# Nanobody mutations against a Hyphomicrobiales nucleoside diphosphate kinase

The binder covers a patch of nucleoside diphosphate kinase from Hyphomicrobiales made of two helical stretches, neighbouring loops and a little of a strand. Aspartates and glutamates lie here beside leucines, a proline and a phenylalanine. The binder is a nanobody (VHH) of 117 residues that meets this surface with all three CDR loops and part of its framework.

Target sequence: MSTERTFAMIKPDATRRHLVGQILEMAGAAGLHVRAMKRLRLDDQDASLMYAEHEGKPWLPEQIAYMTSGAVVAIVFEGQDAITRWRSLMGPTDHTKAPAGTIRNKFAISYRENSVHGSDSPEAAKREIPLFFASSEIA

Starting nanobody: QVQLQESGGGLVQPGGSLRLSCAASGFVPGILIMRWYRQAPGEEREFVAFIRLSDGSTNYADSVKGRFTISRDNGKNTLYLQMNSLKPEDTAVYFCVAYASVLNRSWGQGTQVTVSS

The two are predicted to dock like this:
């Protein structure tokens, strides 16, 4: 049974509160293994690369402002069904509906400041991983 | 490092057309996304168009939708911007930019487009 890779990100609301270690511990307990990780500060152009297909949406300027408001930690997780596992661990975008034990239930502040991101499909992972990592950076 | 050279700018009357080119050289196979931006005198740089090289998907600023088309030459390292139905407000320096990843982008030097009667 082959393993799968997914792209994940710890967002500025979580990095600002120093939650990176706690989030990584939760991921490890869920069978998700870090294959690459980097902390960086995005500017507007770089942040917009994650939302390139959404250019022109009325919500996008505020999302870009949020994603550039502090550091992010970009991560490649690997594991069995990693995309689904990470997204289940994250919880739904509305943290008030997020089950106990999920990252968003525990840490999210609001719908926008929801602590984490994860690829929603294999196609999304294929687009998002190379935006942040060269293949040589993924061990 | 990717190096970009724009060309094709010039003076055109309202309603006219121009085709801009952006030739990429250097370490081109690493490019994931290319964009056109423009900057009018005294204004901030404005997004115009985007293309993702892996699947050819595109997007446009509302101000140019239906008039401008971004494309690339198949098998060549050249990006195009076809600009139709040009208006005086399209007057600007047009820049292409190539992204190999976040924190890794290269800008061209720009080409002037002037739309006036």
């Amino acid at each position: 049974m082959s393993t799968e890779r997914t792209f994940a990100m710890i967002k500025p609301d979580a990095t600002r509160r120093h939650l990176v270690g706690q989030i990584l511990e939760m991921a490890g307990a869920a069978g998700l293994h870090v294959r690459a990780m980097k902390r960086l500060r995005l500017d507007d152009q770089d942040a917009s690369l994650m939302y390139a297909e959404h250019e022109g949406k009325p919500w996008l300027p505020e999302q870009i402002a949020y994603m550039t408001s502090g550091a992010v930690v970009a991560i490649v997780f690997e594991g069995q069904d990693a995309i689904t596992r990470w997204r289940s661990l994250m919880g739904p975008t509305d943290h008030t509906k997020a089950p106990a034990g999920t990252i968003r239930n525990k840490f999210a502040i609001s719908y926008r400041e929801n602590s984490v991101h994860g690829s929603d499909s294999p196609e999304a992972a294929k687009r998002e991983i190379p935006l942040f990592f060269a293949s040589s950076e993924i061990a | 490092q990717v190096q970009l050279q724009e060309s094709g700018g010039g003076l055109v009357q309202p309603g006219g057309s121009l085709r801009l080119s952006c030739a990429a050289s250097g370490f081109v196979p690493g490019i994931l996304i290319m964009r056109w931006y423009r900057q009018a005198p005294g204004e901030e740089r404005e997004f115009v168009a985007f293309i993702r090289l892996s699947d050819g998907s595109t997007n446009y600023a509302d101000s140019v939708k239906g008039r401008f088309t971004i494309s690339r030459d198949n098998g060549k390292n050249t990006l195009y911007l076809q600009m139709n139905s040009l208006k005086p407000e399209d007057t600007a320096v047009y820049f292409c930019v190539a992204y190999a990843s976040v924190l890794n982008r290269s800008w061209g030097q720009g080409t002037q487009v002037t739309v006036s009667s």

Numbering runs sequentially along each chain and follows no antibody scheme. Each step mutates the incumbent, the best design so far, and is judged against it. All structures and outcomes here are computed predictions, untested by experiment.

## Step 1: Lysine in place of Arg52

Arg52, in CDR2, forms a salt bridge with target Glu53 and lies against target Arg127 despite their like charges. Lysine underperforms badly in silico. The model cannot place the variant reliably, which suggests that a positive charge alone is not enough here.

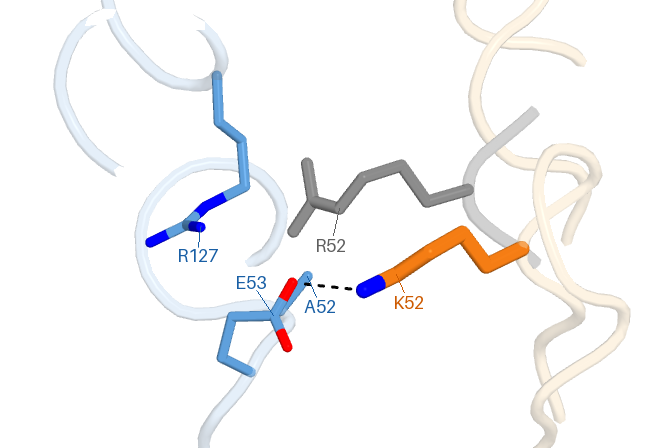
Lysine in place of Arg52, with the old side chain gray, the new one orange, and target Ala52, Glu53 and Arg127 blue. In every panel, a dashed line is a polar contact in that particular model; the text goes by what most predictions agree on, which may be fewer bonds.

## Step 2: Glutamine in place of Arg52

The same arginine, paired with target Glu53, becomes a neutral amide. This mutation is predicted to be very harmful, and no dependable binding mode emerges. Any relief from repulsion by target Arg127 apparently fails to make up for losing arginine's reach and flat, charged end.

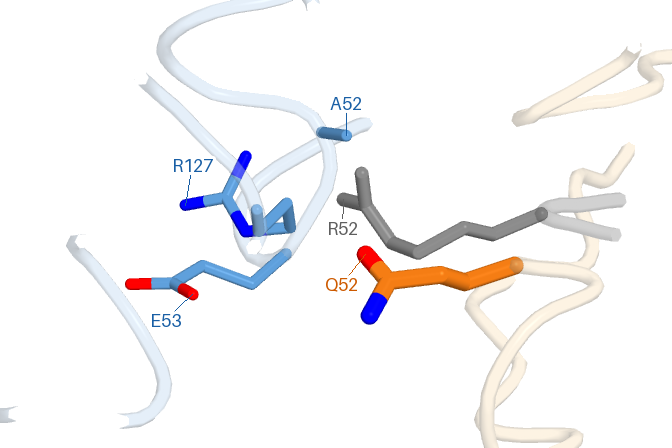
Glutamine in place of Arg52, near target Glu53 and Arg127.

## Step 3: Methionine in place of Val102

Val102, in CDR3, nestles among target Leu42, Asp46, Leu131 and Phe132, and its backbone hydrogen-bonds to that of Leu131. Methionine is expected to reduce affinity. It keeps those contacts and reaches target Leu49, which binder Arg35 now also touches. The contacts do not explain the loss, though confining a long, flexible chain may carry a cost.

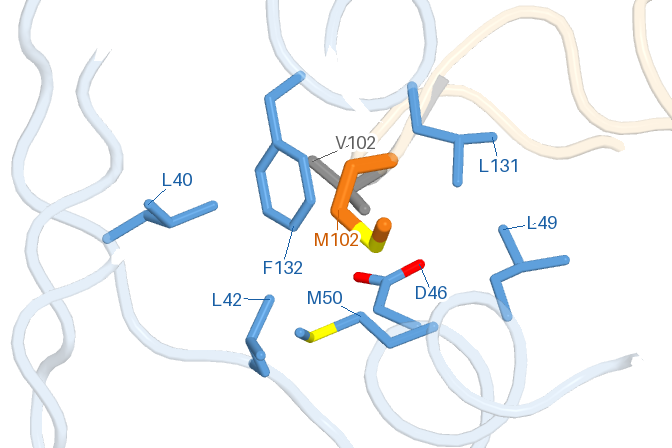
Methionine in place of Val102, among target Leu42, Asp46, Leu49, Leu131 and Phe132.

## Step 4: Leucine in place of Val102

Leucine adds a carbon and moves the branch point outward, where valine meets target Leu131 and Phe132. The variant underperforms by a wide margin in silico, with no trustworthy placement. Since both side chains are hydrophobic, size and shape probably make the difference.

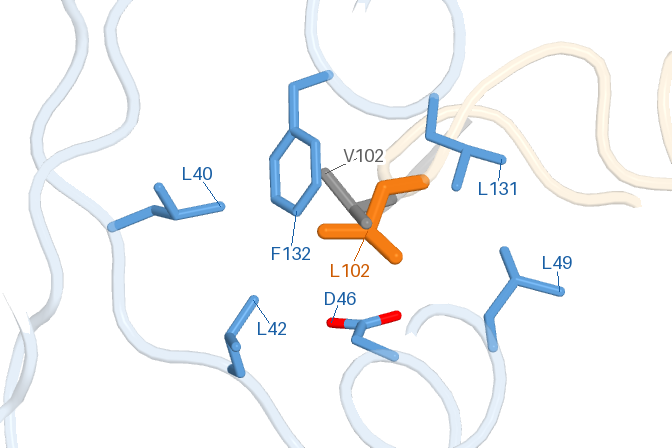
Leucine in place of Val102, among target Leu42, Asp46, Leu131 and Phe132.

## Step 5: Leucine in place of Asn59, lysine in place of Tyr99

Asn59, in CDR2, hydrogen-bonds to the target backbone at Ala52 and Glu55. Tyr99, in CDR3, hydrogen-bonds to target Gln45 and rests on Leu49. Together the mutations are expected to reduce affinity sharply. The modelled complex becomes uncertain, perhaps through lost hydrogen bonds, but neither mutation can be singled out.

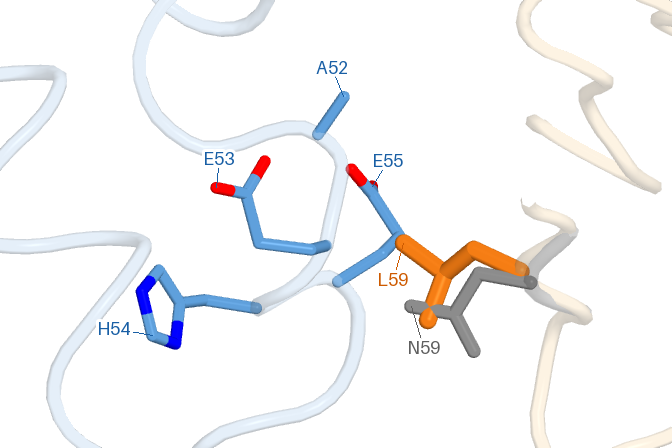
Leucine in place of Asn59, overlaid on the earlier design's pose beside target Ala52, Glu53 and Glu55.

## Step 6: Threonine in place of Arg105

Arg105, in CDR3, makes salt bridges with target Asp43 and Asp46 and leans on Gln45. Threonine is predicted to be strongly harmful and leaves the binder without a clear position. It is probably too short to reach these residues.

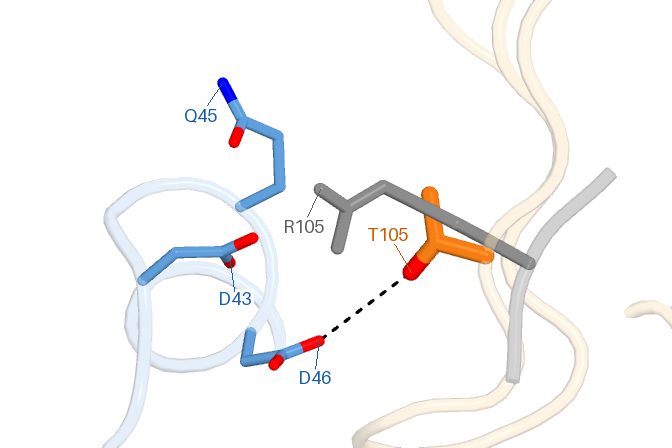
Threonine in place of Arg105, near target Asp43, Gln45 and Asp46.

## Step 7: Glycine in place of Ser101

Ser101, in CDR3, sits against target Leu131. The glycine variant outperforms in silico and becomes the incumbent. Gly101 only grazes target Asp46, Leu49, Pro130 and Leu131, while binder Asn59 gains a hydrogen bond to the backbone of target Glu53. Removing the side chain may ease crowding or let the loop settle more comfortably.

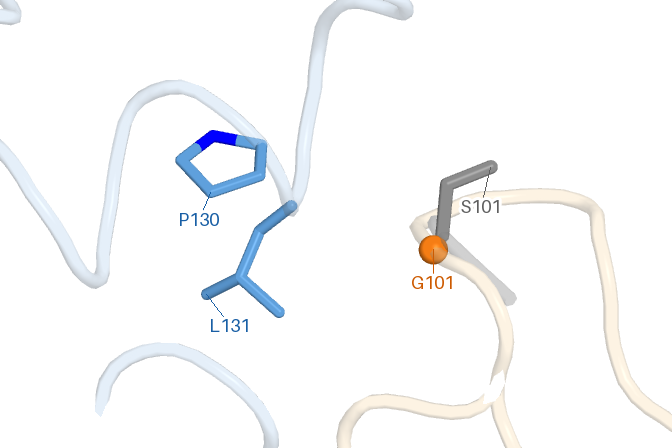
Glycine in place of Ser101, beside target Pro130 and Leu131.

## Step 8: Threonine in place of Asn59, lysine in place of Leu103

In the incumbent, Asn59 hydrogen-bonds to the target backbone at Glu53 and Glu55. Leu103, in CDR3, touches target Leu40 and hydrogen-bonds through its own backbone to Asp46. The pair is predicted to be helpful, and both mutations carry forward.

Lys103 keeps the backbone bond, adds a salt bridge with target Asp46 and hydrogen-bonds to the backbone of target Arg41. Thr59 retains only packing against target Glu55. Elsewhere, binder Arg35 loses a salt bridge with target Glu55, and binder Tyr37 loses contact with target Gln45. The lysine's new bonds may outweigh these losses, but the two mutations are not tested separately.

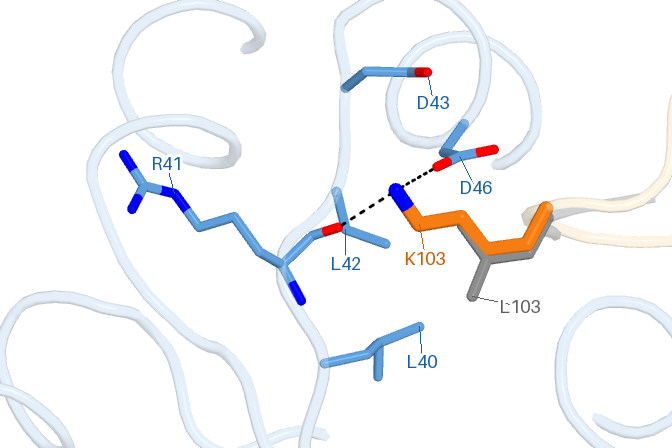
Lysine in place of Leu103, near target Leu40, Arg41 and Asp46.

## Step 9: Tyrosine in place of Arg105

Arg105 bridges target Asp43 and Asp46 and, in this incumbent, also hydrogen-bonds to Gln45. Tyrosine is predicted to be harmless but no real gain, so arginine stays. Tyr105 hydrogen-bonds to target Asp43 and lies on Gln45, which picks up a hydrogen bond from binder Tyr37 and packing from binder Tyr99. Set beside threonine, this suggests that reach and a polar tip can stand in for charge.

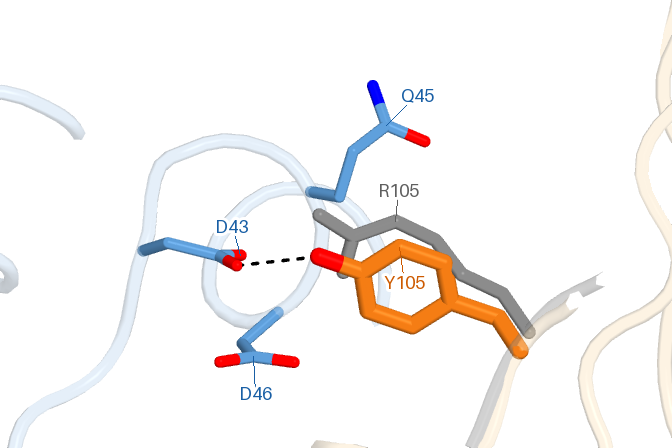
Tyrosine in place of Arg105, near target Asp43, Gln45 and Asp46.

## Step 10: Arginine in place of Tyr99

Tyr99 offers a hydrogen bond to target Gln45 and a packing surface to Leu49. With arginine, affinity is expected to fall steeply. No reliable complex results, possibly because a flexible, charged chain is a poor substitute for a ring beside a leucine.

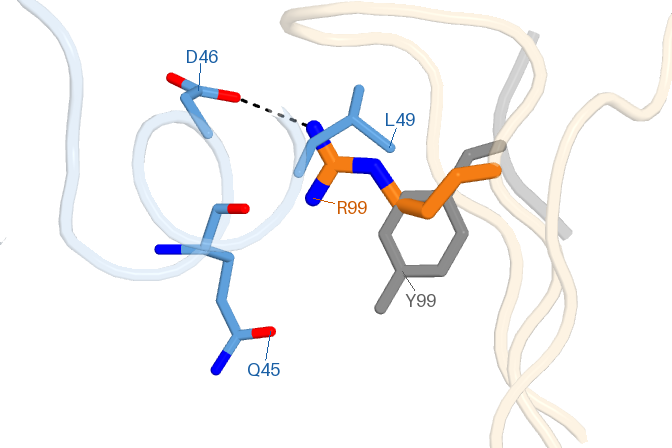
Arginine in place of Tyr99, near target Gln45, Asp46 and Leu49.

## Step 11: Histidine in place of Arg35

Arg35, in CDR1, hydrogen-bonds to target Ser48. In silico, histidine underperforms severely. It loses that bond and merely brushes target Leu49, so it is likely too short for the position.

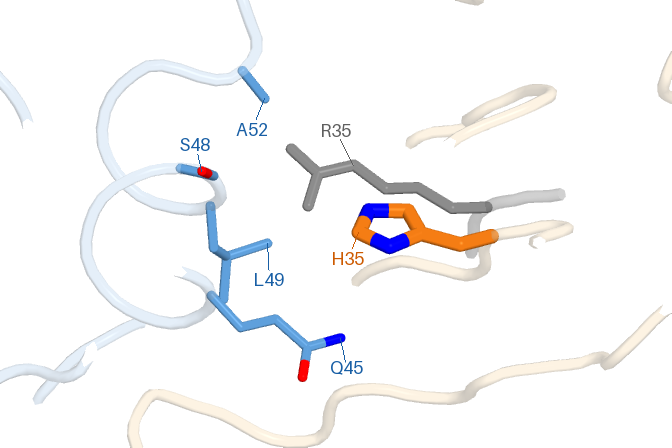
Histidine in place of Arg35, near target Ser48 and Leu49.

## Step 12: Glutamate in place of Gly101

Gly101 makes only glancing contact with target Leu49, Pro130 and Leu131. Glutamate is predicted to be highly harmful, and the model finds no convincing arrangement. Bulk and charge probably fit poorly against these nonpolar residues, in keeping with the preference for glycine over serine.

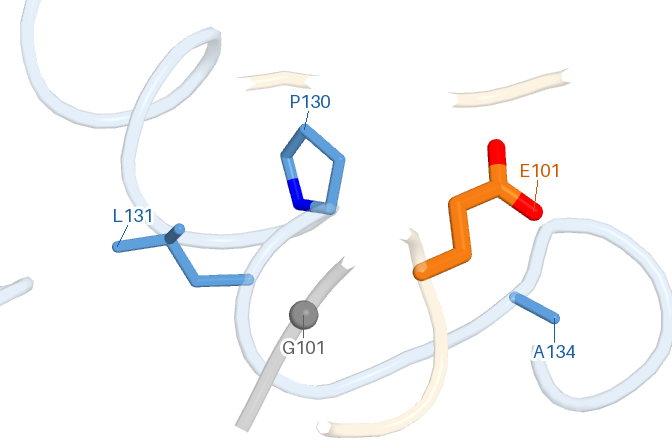
Glutamate in place of Gly101, overlaid on the earlier design's pose beside target Pro130, Leu131 and Ala134.

## Step 13: Tyrosine in place of Val102

Val102 now contacts target Asp46, Leu131 and Phe132. Tyrosine is expected to reduce affinity greatly. It extends to target Leu40 and Leu42 and hydrogen-bonds to the Arg41 backbone, but no longer packs against Leu131, although the backbone bond there survives. Binder Lys103 trades its bond to target Arg41 for a salt bridge with Asp43, and binder Ile33 comes off target Leu49. The large ring seems to make room by disturbing its neighbours.

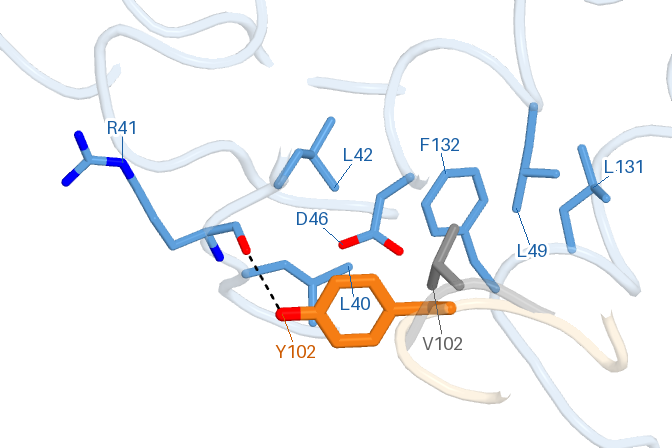
Tyrosine in place of Val102, among target Leu40, Arg41, Leu42, Asp46, Leu131 and Phe132.

## Step 14: Arginine in place of Phe50

Phe50, in CDR2, rests on target Ala52. Arginine is expected to enhance affinity and joins the incumbent. Its own contact is still with Ala52, and the gains appear elsewhere: binder Arg35 regains its salt bridge with target Glu55, while binder Tyr37 hydrogen-bonds to target Gln45 and binder Tyr99 packs against it. The benefit may be indirect, and a positive charge may also suit the acidic target loop bearing Glu53 and Glu55.

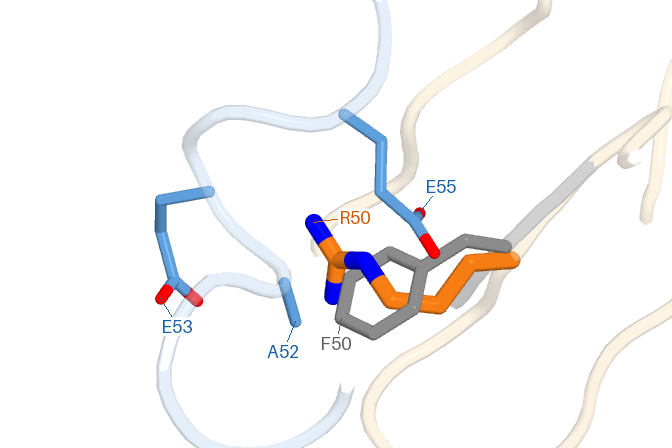
Arginine in place of Phe50, near target Ala52, Glu53 and Glu55.

## Step 15: Phenylalanine in place of Tyr99

Tyr99 lies against target Gln45 and Leu49 and hydrogen-bonds to the glutamine. The mutation removes only its hydroxyl. The variant underperforms heavily in silico. Phe99 preserves the packing but not the hydrogen bond, which points to that bond as an important part of tyrosine's contribution.

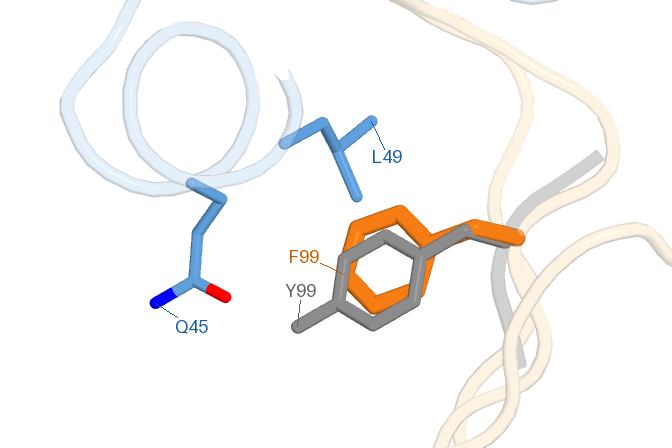
Phenylalanine in place of Tyr99, beside target Gln45 and Leu49.

## Step 16: Isoleucine in place of Val102

Isoleucine keeps valine's branching and adds a carbon where the binder meets target Asp46, Leu131 and Phe132. It is predicted to be harmful. The contacts are unchanged and offer no explanation. A snug site would fit all the results at this position, with flexible methionine and valine-like isoleucine accommodated less badly than leucine or tyrosine.

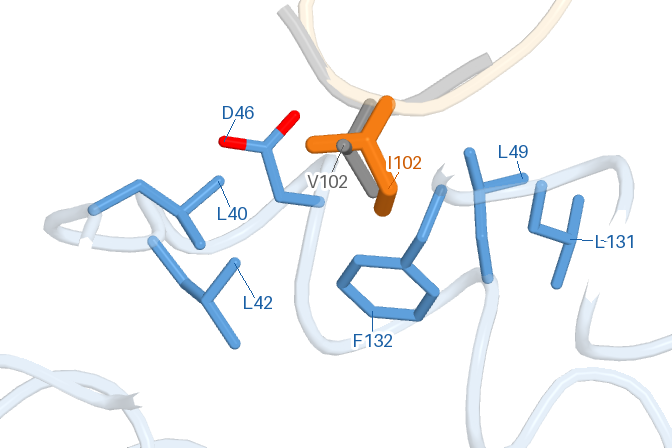
Isoleucine in place of Val102, among target Asp46, Leu131 and Phe132.

## Step 17: Glutamates in place of Lys103 and Arg105

Both CDR3 residues form salt bridges with target Asp46. Lys103 also bonds to the backbone of target Arg41, and Arg105 pairs with target Asp43. The double mutation is expected to reduce affinity drastically, and the binder's placement becomes uncertain. Repulsion from the aspartates is the likely cause, though each mutation's share is unknown.

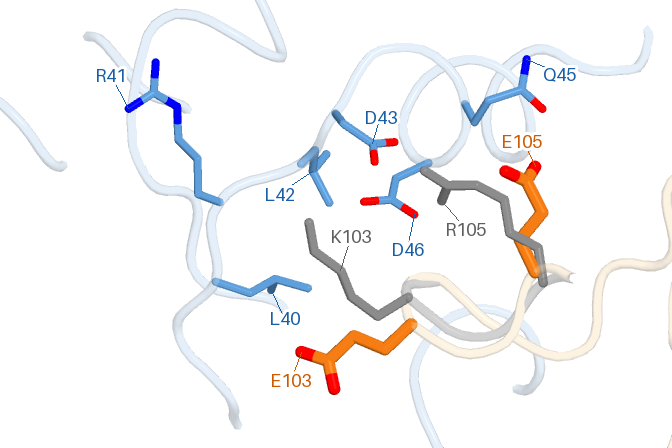
Glutamates in place of Lys103 and Arg105, overlaid on the earlier design's pose near target Arg41, Asp43 and Asp46.

## The design with Arg50, Thr59, Gly101 and Lys103

The best design overall is the incumbent from step 14. It carries arginine in place of Phe50, threonine in place of Asn59, glycine in place of Ser101 and lysine in place of Leu103. It far outperforms the starting nanobody in silico, and its interface is modelled with confidence.

Final nanobody: QVQLQESGGGLVQPGGSLRLSCAASGFVPGILIMRWYRQAPGEEREFVARIRLSDGSTTYADSVKGRFTISRDNGKNTLYLQMNSLKPEDTAVYFCVAYAGVKNRSWGQGTQVTVSS

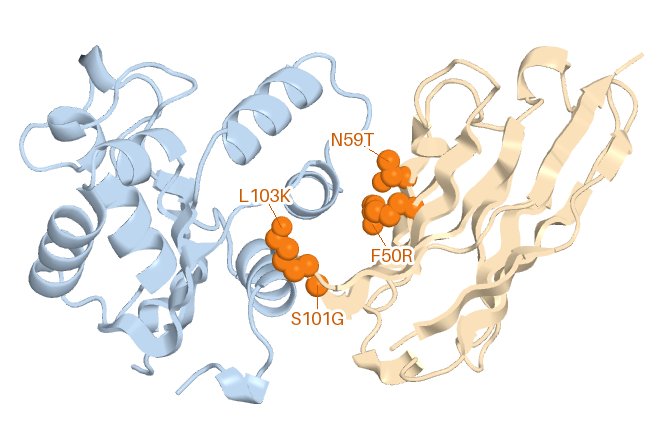
The whole final complex, with the target pale blue, the binder pale orange and the side chains that differ from the start as orange spheres.

## What this target wants from a binder

The predictions favor long, positively charged side chains facing the target's acidic residues. Binder Arg52 pairs with target Glu53, Arg35 reaches target Ser48 and Glu55, and Arg50 rests on target Ala52. Binder Lys103 and Arg105 engage the target's Asp43 and Asp46 patch, although tyrosine does about as well at 105 and the gain with Lys103 is seen only alongside Thr59.

Around target Leu131 and Phe132, they favor small binder residues: glycine at 101 and valine at 102, with its backbone hydrogen bond. Position 99 calls for tyrosine, its ring on target Leu49 and its hydroxyl toward Gln45. Binder Leu32, Ile33, Tyr37, Phe47 and Trp107 complete the modelled interface but are not varied.

The changes to avoid are enlarging Val102, putting a bulky acid at 101, shortening Arg35 or Arg52, placing a short side chain at 105, removing the hydroxyl of Tyr99, and making 103 and 105 acidic together. Even conservative swaps can be costly on this surface, and added contacts do not by themselves mean higher predicted affinity.